# Tuning a minibinder against an SH3b domain

The target is an SH3b domain-containing protein from Pseudomonadota, and the sequence used here may be just one domain of it. The binding site consists mostly of strands, with exposed backbone, hydrophobic side chains and several charged residues.

Target sequence: MCQRVSSWMTVLSRALLLCLPALAVQAADYRSVEPGEGSAAAILYDSPSKKGVPQFIIRRYTPVEVVVNLEGWAKVRDAAGGLAWIERAALADRRTLQVTADRAEVHQAADTASPLAFQAEKGVALELLEAGPAGWAKVRHRDGQTGYLRANQVWGL

The starting minibinder has 89 residues and meets the site through its fourth strand, its first helix and nearby loops.

Starting sequence: MKKFVDVIINSLKKDDDGSWTLSADVKLYDENGEILESLSSEKDKPFPKIKLLNPESREEVLKLYREFIMKIFDVEDEDLIIIDKSENQ

Predicted structure:
Amino acid sequence: MCQRVSSWMTVLSRALLLCLPALAVQAADYRSVEPGEGSAAAILYDSPSKKGVPQFIIRRYTPVEVVVNLEGWAKVRDAAGGLAWIERAALADRRTLQVTADRAEVHQAADTASPLAFQAEKGVALELLEAGPAGWAKVRHRDGQTGYLRANQVWGL
Amino acid sequence: MKKFVDVIINSLKKDDDGSWTLSADVKLYDENGEILESLSSEKDKPFPKIKLLNPESREEVLKLYREFIMKIFDVEDEDLIIIDKSENQ
Repeated sequence: MCQRVSSWMTVLSRALLLCLPALAVQAADYRSVEPGEGSAAAILYDSPSKKGVPQFIIRRYTPVEVVVNLEGWAKVRDAAGGLAWIERAALADRRTLQVTADRAEVHQAADTASPLAFQAEKGVALELLEAGPAGWAKVRHRDGQTGYLRANQVWGL
Repeated sequence: MKKFVDVIINSLKKDDDGSWTLSADVKLYDENGEILESLSSEKDKPFPKIKLLNPESREEVLKLYREFIMKIFDVEDEDLIIIDKSENQ
């Protein structure tokens, strides 16, 4: 004679929710080259030291991407993909863009049908005022003119 | 000790990306005329061969380079002589 007894066992299983932190997408860290005392250019070195070999002379307001931070030094990438070391004191928080098109068309509004405000030649640095609307950036030229250009005409956005 | 610098610019070329490449010979010497250092771009070296990023003109390249040499060697404008041989082809 077998009695079948079904027992209800309430198993309190605390599923350990592995809260994997969301991987933060690191936005590129772009900076303007702005050395002290109004110097027109900064020196880029092959190592994070003033005893390093100078590799580049980089004009003021040129955008660079910071890829490594050390005390007093940053490893930076330029628009051509070159890597070198700069003193952190020569980097400003200001954002600039470098024209990569042969000639950037800067419009009065974020619309290719709007009139041109000005044009900028390849290599010219422009201050970034606003990122957007989508596919556009609002910029300022050193002479004070402002306008909108297409994002694919510049590096550093 | 007071130092002097002589530079001979052998080549100055605008690259396709808008940068400029400058090749030079550099001599550093003291007030007695003793050579302290002699550097040449003839060999495949980054210095004194150097690239200038985003200058607006040849004239600006030469100005930036002069300022660079003064800074690197810690010399005054009056103690630096630059001879540009790059235009005498």

Each round makes a few replacements in the reference, the best binder so far. All structures and shifts in binding are computed, and none has been checked by experiment.

## 1. What do L52I and L64F do?

Prediction: The variant comes out far ahead and becomes the reference, carrying both replacements forward.

On the binder's strand, Ile52 rests against target Ile57, as leucine did. On its helix, Phe64 keeps the contacts with target Ala40 and Ala41 and also reaches Ile57 and Arg59. The larger ring plausibly fills this space better, though neither replacement is tested alone. Binder Glu56 also gains a salt bridge to target Arg142.

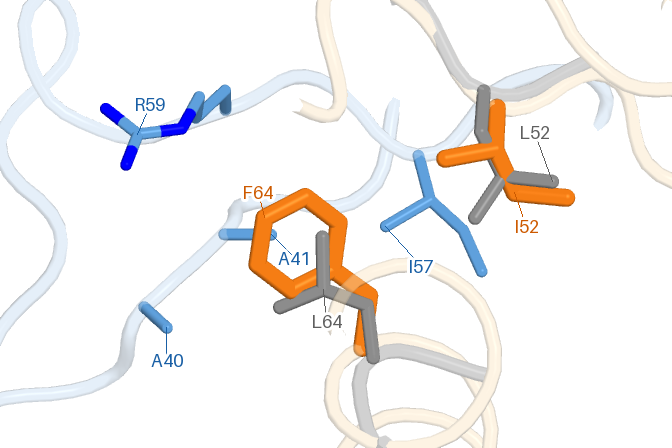
L64F and L52I, with old side chains in gray, new ones in orange, and target Ala40, Ala41, Ile57 and Arg59 in blue. Only one of the repeated predictions is pictured each time, with dashes for its possible hydrogen bonds; the text goes by what most predictions agree on, which may be fewer bonds.

## 2. How do I52V, E56R and E67P fare?

Prediction: They come out about level, and the reference stays.

Binder Val52 still touches target Ile57. In the binder's loop, Arg56 trades salt bridges with target Arg59 and Arg142 for a like charge beside Arg59. In its helix, Pro67 loses glutamate's contacts with target Ser39 and Ala40. Binder Asn54 gains a hydrogen bond to target Gly123, but the contacts do not readily explain why the losses cost so little.

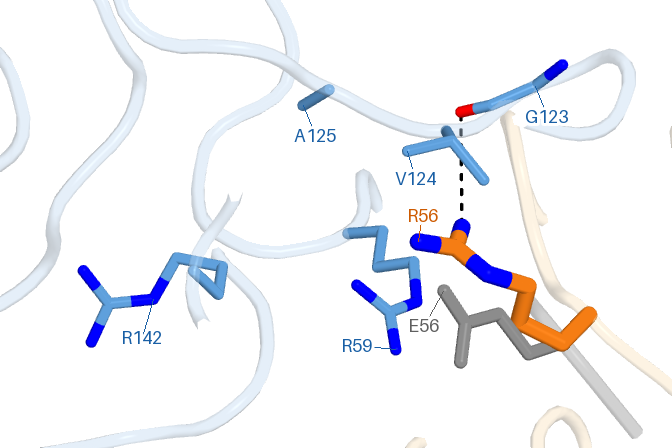
E56R with target Arg59, Gly123 and Arg142.

## 3. What follows from P48F, E67L and K71Y?

Prediction: This design falls far behind.

The binder's loop residue 48 leaves target Val53, and its Leu67 cannot make glutamate's hydrogen bond to the backbone of target Ala40. Binder Tyr71 stays against target Ile43 but lacks lysine's salt bridge to target Glu87. These losses may add up.

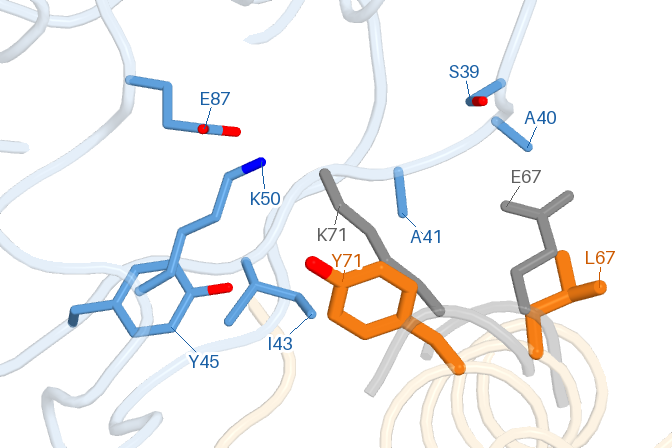
K71Y and E67L with target Ser39, Ala40, Ile43 and Glu87.

## 4. What about I50V with F68D?

Prediction: The pair lands far behind, with no reliable placement on the target.

In the reference, binder Ile50 lies along target Pro54 through Ile57, while binder Phe68 covers target Ile43, Pro54 and Ile57. Valine offers less surface, and aspartate would put a charge on a hydrophobic patch, probably at a high cost in lost hydration.

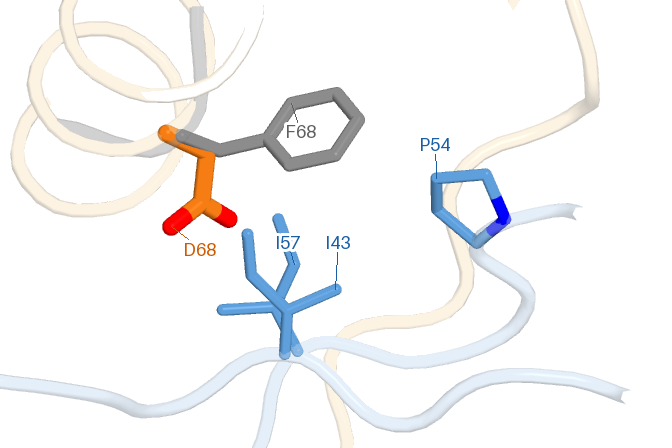
F68D laid onto the earlier design's pose, with target Ile43, Pro54 and Ile57.

## 5. Where do K49I, E60Q and K71W lead?

Prediction: The variant comes out far behind, and its binding position is uncertain.

The binder's loop residue Lys49 only grazes the target in the reference, but its Glu60 and Lys71 pair with target Arg59 and Glu87, respectively. Neutral replacements cannot form those salt bridges, which may contribute, as may tryptophan's bulk.

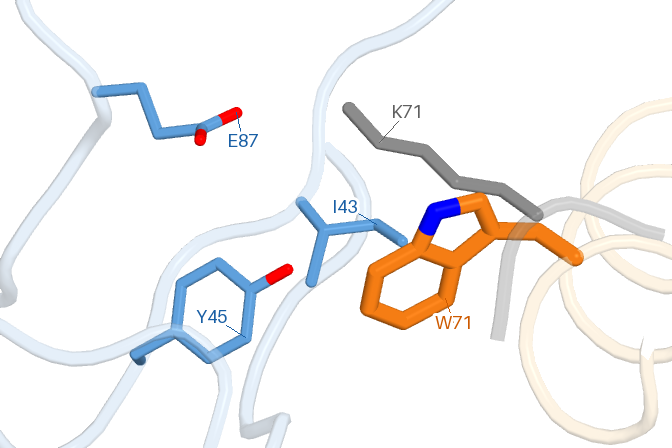
K71W with target Ile43, Tyr45 and Glu87.

## 6. What happens with L53E, F64V and F68R?

Prediction: They finish far behind, without a convincing complex.

Binder Leu53 ordinarily lies against target Phe56 and Ile58 while its backbone pairs with the target strand. The binder's two phenylalanines cover neighboring surface that includes target Ile57. Adding two charges and removing bulk likely disrupts this hydrophobic center.

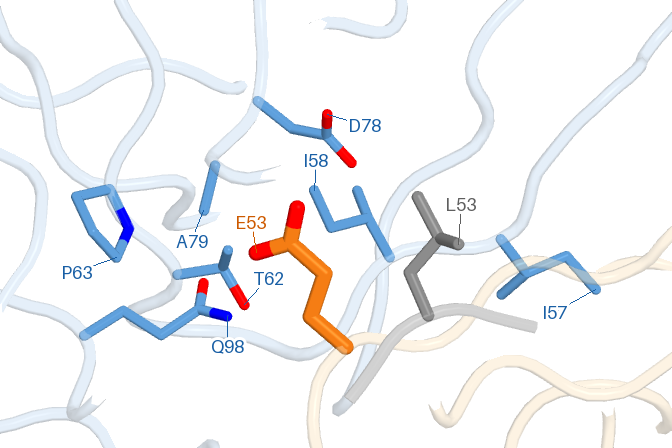
L53E laid onto the earlier design's pose, with target Ile57, Ile58 and Asp78.

## 7. How do K49E, I50R and K71I compare?

Prediction: This combination comes out far behind.

Binder Arg50 hydrogen-bonds to the backbone of target Pro54 but gives up isoleucine's broad packing. Next door, binder Lys51 loses its backbone bond to target Gln55, suggesting that the paired strands loosen. The binder's Glu49 makes no lasting contact, and its Ile71 keeps target Ile43 but has no salt bridge.

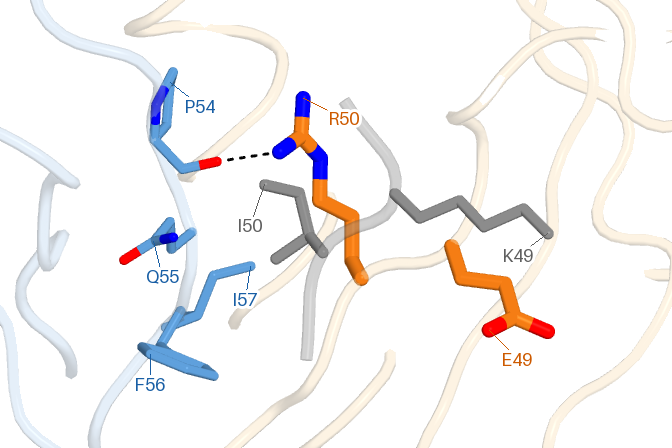
I50R and K49E with target Pro54, Gln55, Phe56 and Ile57.

## 8. What do K3R, P48R and K63A bring?

Prediction: The design comes out ahead, and all three replacements pass into the new reference.

None of the new side chains steadily touches the target. Binder position 3, on the first strand, had no steady contact before either, while position 48 gives up target Val53 and position 63 a glancing touch on target Ala40.

Elsewhere, binder Lys45 and Pro46 settle against target Val53 and Pro54, and binder Glu67 adds a hydrogen bond to the backbone of target Ala41, although binder Phe64 loses target Ile57. The benefit may therefore be indirect.

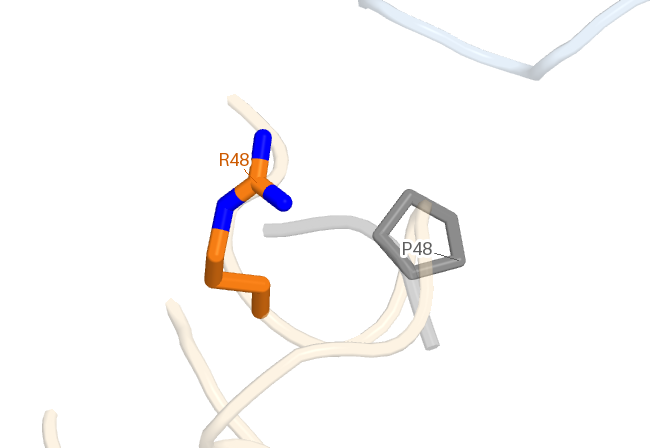
P48R with the old binder laid onto the new pose, and no target residue near enough to draw.

## 9. What is the effect of D15N, K45L and F64L?

Prediction: The variant ends up behind.

Binder position 15 has no steady contact either way, and the binder's Leu45 lets go of target Val53. Binder Leu64 touches the same target residues as phenylalanine: Ala40, Ala41 and Arg59. A preference for the larger ring would fit round 1, but the loop change could also be responsible.

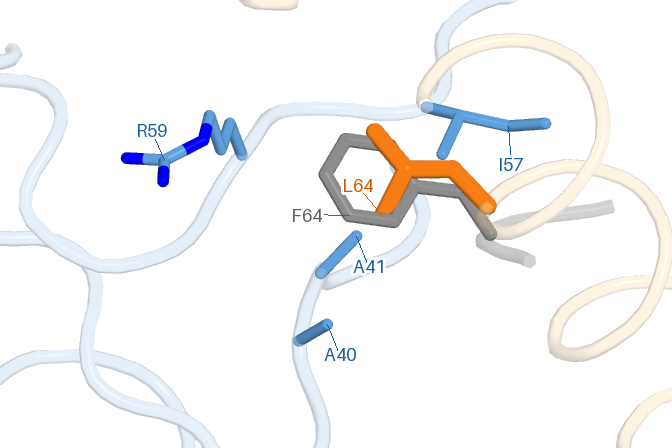
F64L with target Ala40, Ala41, Ile57 and Arg59.

## 10. How does the binder take I52F, P55E and F68V?

Prediction: It drops far behind.

Binder Phe52 still meets target Ile57, and binder Glu55 loses only a faint contact with target Arg59. More strikingly, target Pro54 loses its contacts with binder positions 46, 50 and 68. Valine may be too short to cover the patch that the ring spans.

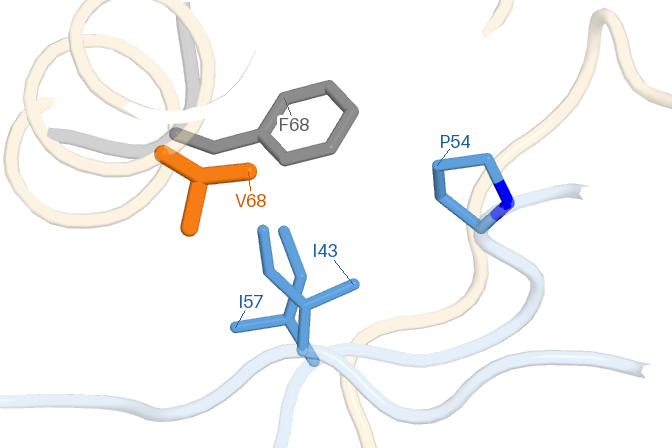
F68V with target Ile43, Pro54 and Ile57.

## 11. What comes of D6L, I50M and F64S?

Prediction: These come out far behind.

Binder position 6 remains without steady contact. Binder Met50 holds target Phe56 and Ile57 but loses Pro54 and Gln55, and the neighboring backbone bond to Gln55 goes too. Binder Ser64 hydrogen-bonds to target Arg59, seemingly a poor exchange for the ring's packing.

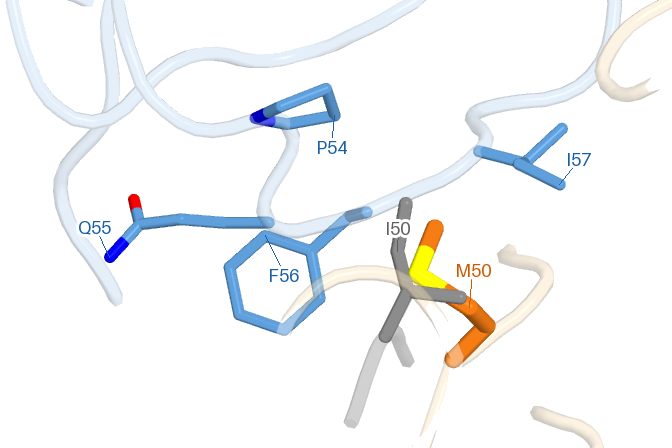
I50M with target Pro54, Gln55, Phe56 and Ile57.

## 12. Where do E56W, E60Q and F64Y leave the design?

Prediction: It sits far behind, with no dependable bound arrangement.

In the reference, both binder glutamates pair with target Arg59, and Glu56 also reaches target Arg142. Since round 2 tolerates losing Glu56, the trouble may lie in losing Glu60 as well, or in accommodating tryptophan or tyrosine's hydroxyl.

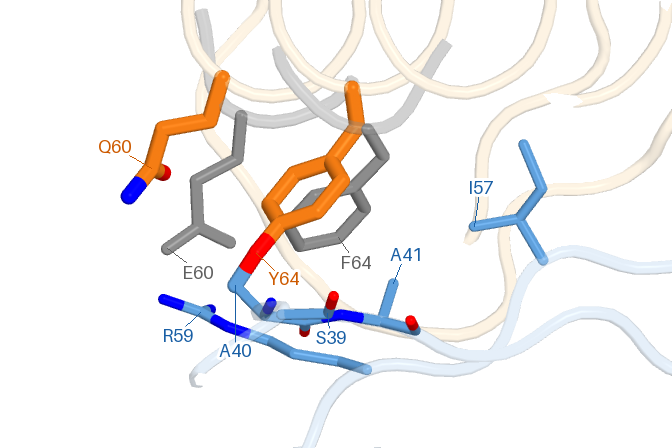
F64Y and E60Q with target Ala40, Ala41, Ile57 and Arg59.

## 13. What do E60D and E67R change?

Prediction: The pair comes out far behind.

Binder Asp60 keeps its charge but appears too short for the salt bridge to target Arg59. Binder Arg67 merely brushes target Ser39 and loses the hydrogen bonds to the backbone of target Ala40 and Ala41. Glutamate can accept bonds from backbone NH groups, which arginine's side chain cannot.

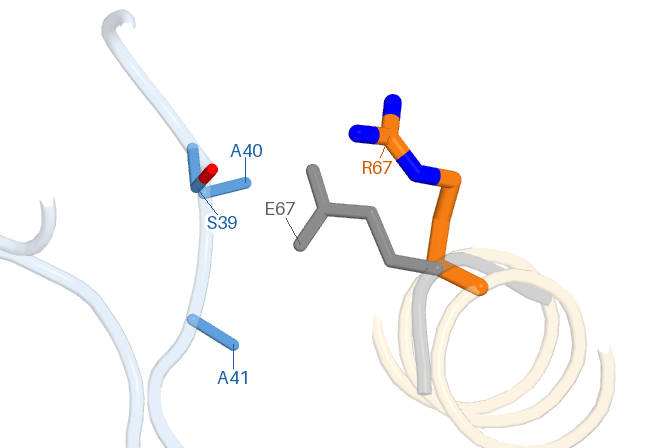
E67R with target Ser39, Ala40 and Ala41.

## 14. How about E56K with E67F?

Prediction: This variant finishes far behind.

Binder Lys56 exchanges two salt bridges for a positive charge near target Arg59. Binder Phe67 touches target Ser39 but loses glutamate's hydrogen bonds. Round 2 tolerates similar losses, so the difference may lie in the particular side chains, or in the backbone bond from binder Lys51 to target Gln55, which is lost here.

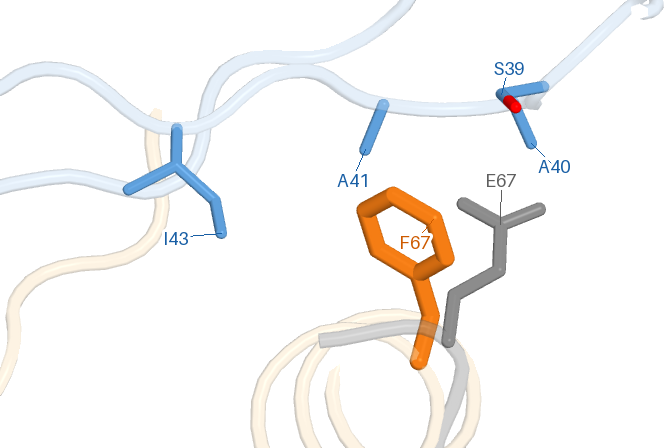
E67F with target Ser39, Ala40, Ala41 and Ile43.

## 15. What results from E67K and K71Y?

Prediction: The design comes out far behind.

Binder Lys67 has no steady partner, and binder Tyr71 keeps target Ile43 without a salt bridge to Glu87. As in round 3, this part of the helix loses two polar attachments together, which may matter more than losing either one.

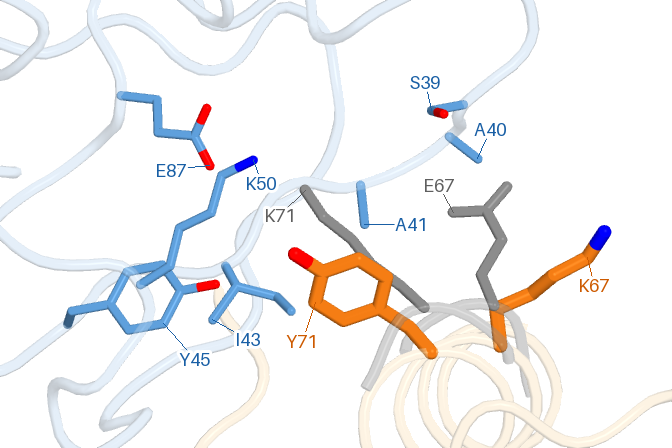
K71Y and E67K with target Ser39, Ala40, Ala41, Ile43 and Glu87.

## 16. How do P46V and K71E turn out?

Prediction: They come out roughly even with the reference and are not kept.

Binder Val46 leaves target Pro54 and only skims Val53. Binder Glu71 still rests on target Ile43 and switches its salt bridge from target Glu87 to target Lys50. Having a partner of each sign nearby may explain why reversing the charge is tolerated.

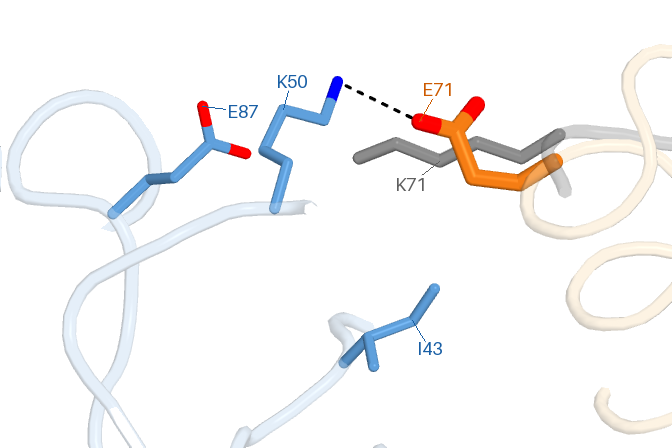
K71E with target Ile43, Lys50 and Glu87.

## What this target wants

The best design comes from round 8. It carries K3R, P48R, L52I, K63A and L64F, comes out far ahead of the start in the prediction, and has a confidently modelled interface.

Final sequence: MKRFVDVIINSLKKDDDGSWTLSADVKLYDENGEILESLSSEKDKPFRKIKILNPESREEVLAFYREFIMKIFDVEDEDLIIIDKSENQ

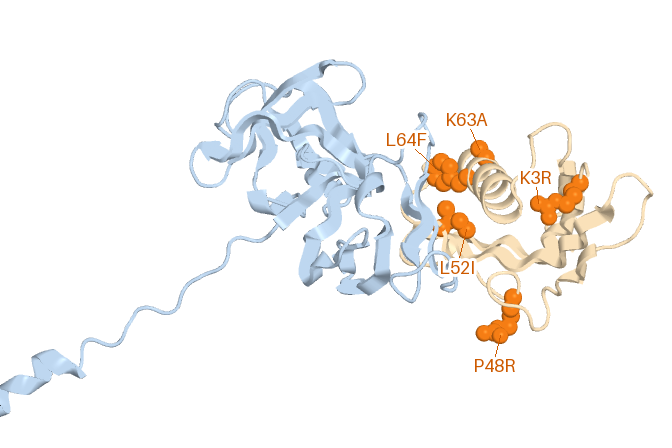
The final complex, with the target in pale blue, the binder in pale orange and side chains that differ from the start as orange spheres.

The predictions favor a binder strand whose positions 51 and 53 pair with the backbone of target Gln55, Ile57 and Arg59. Around it, they favor hydrophobic binder side chains: Ile50, Leu53, isoleucine or valine at 52, and phenylalanines at 64 and 68. The first ring covers target Ala40, Ala41 and Arg59, and the second covers target Ile43, Pro54 and Ile57.

At the polar edges, the favored binder has Glu60 reaching target Arg59, Asn54 bonding to target Thr62 and Gln98, and Glu67 bonding to the backbone of target Ala40 and Ala41. Its Glu56 suits the target's arginines, although one variant loses both Glu56 and Glu67 and stays level. Binder position 71 appears to accept a long side chain of either charge.

Because replacements always come in groups, these single-position lessons are inferences. Taken together, the predictions favor keeping charge out of the hydrophobic center, leaving its rings full size, and avoiding a shorter or neutral residue at binder position 60.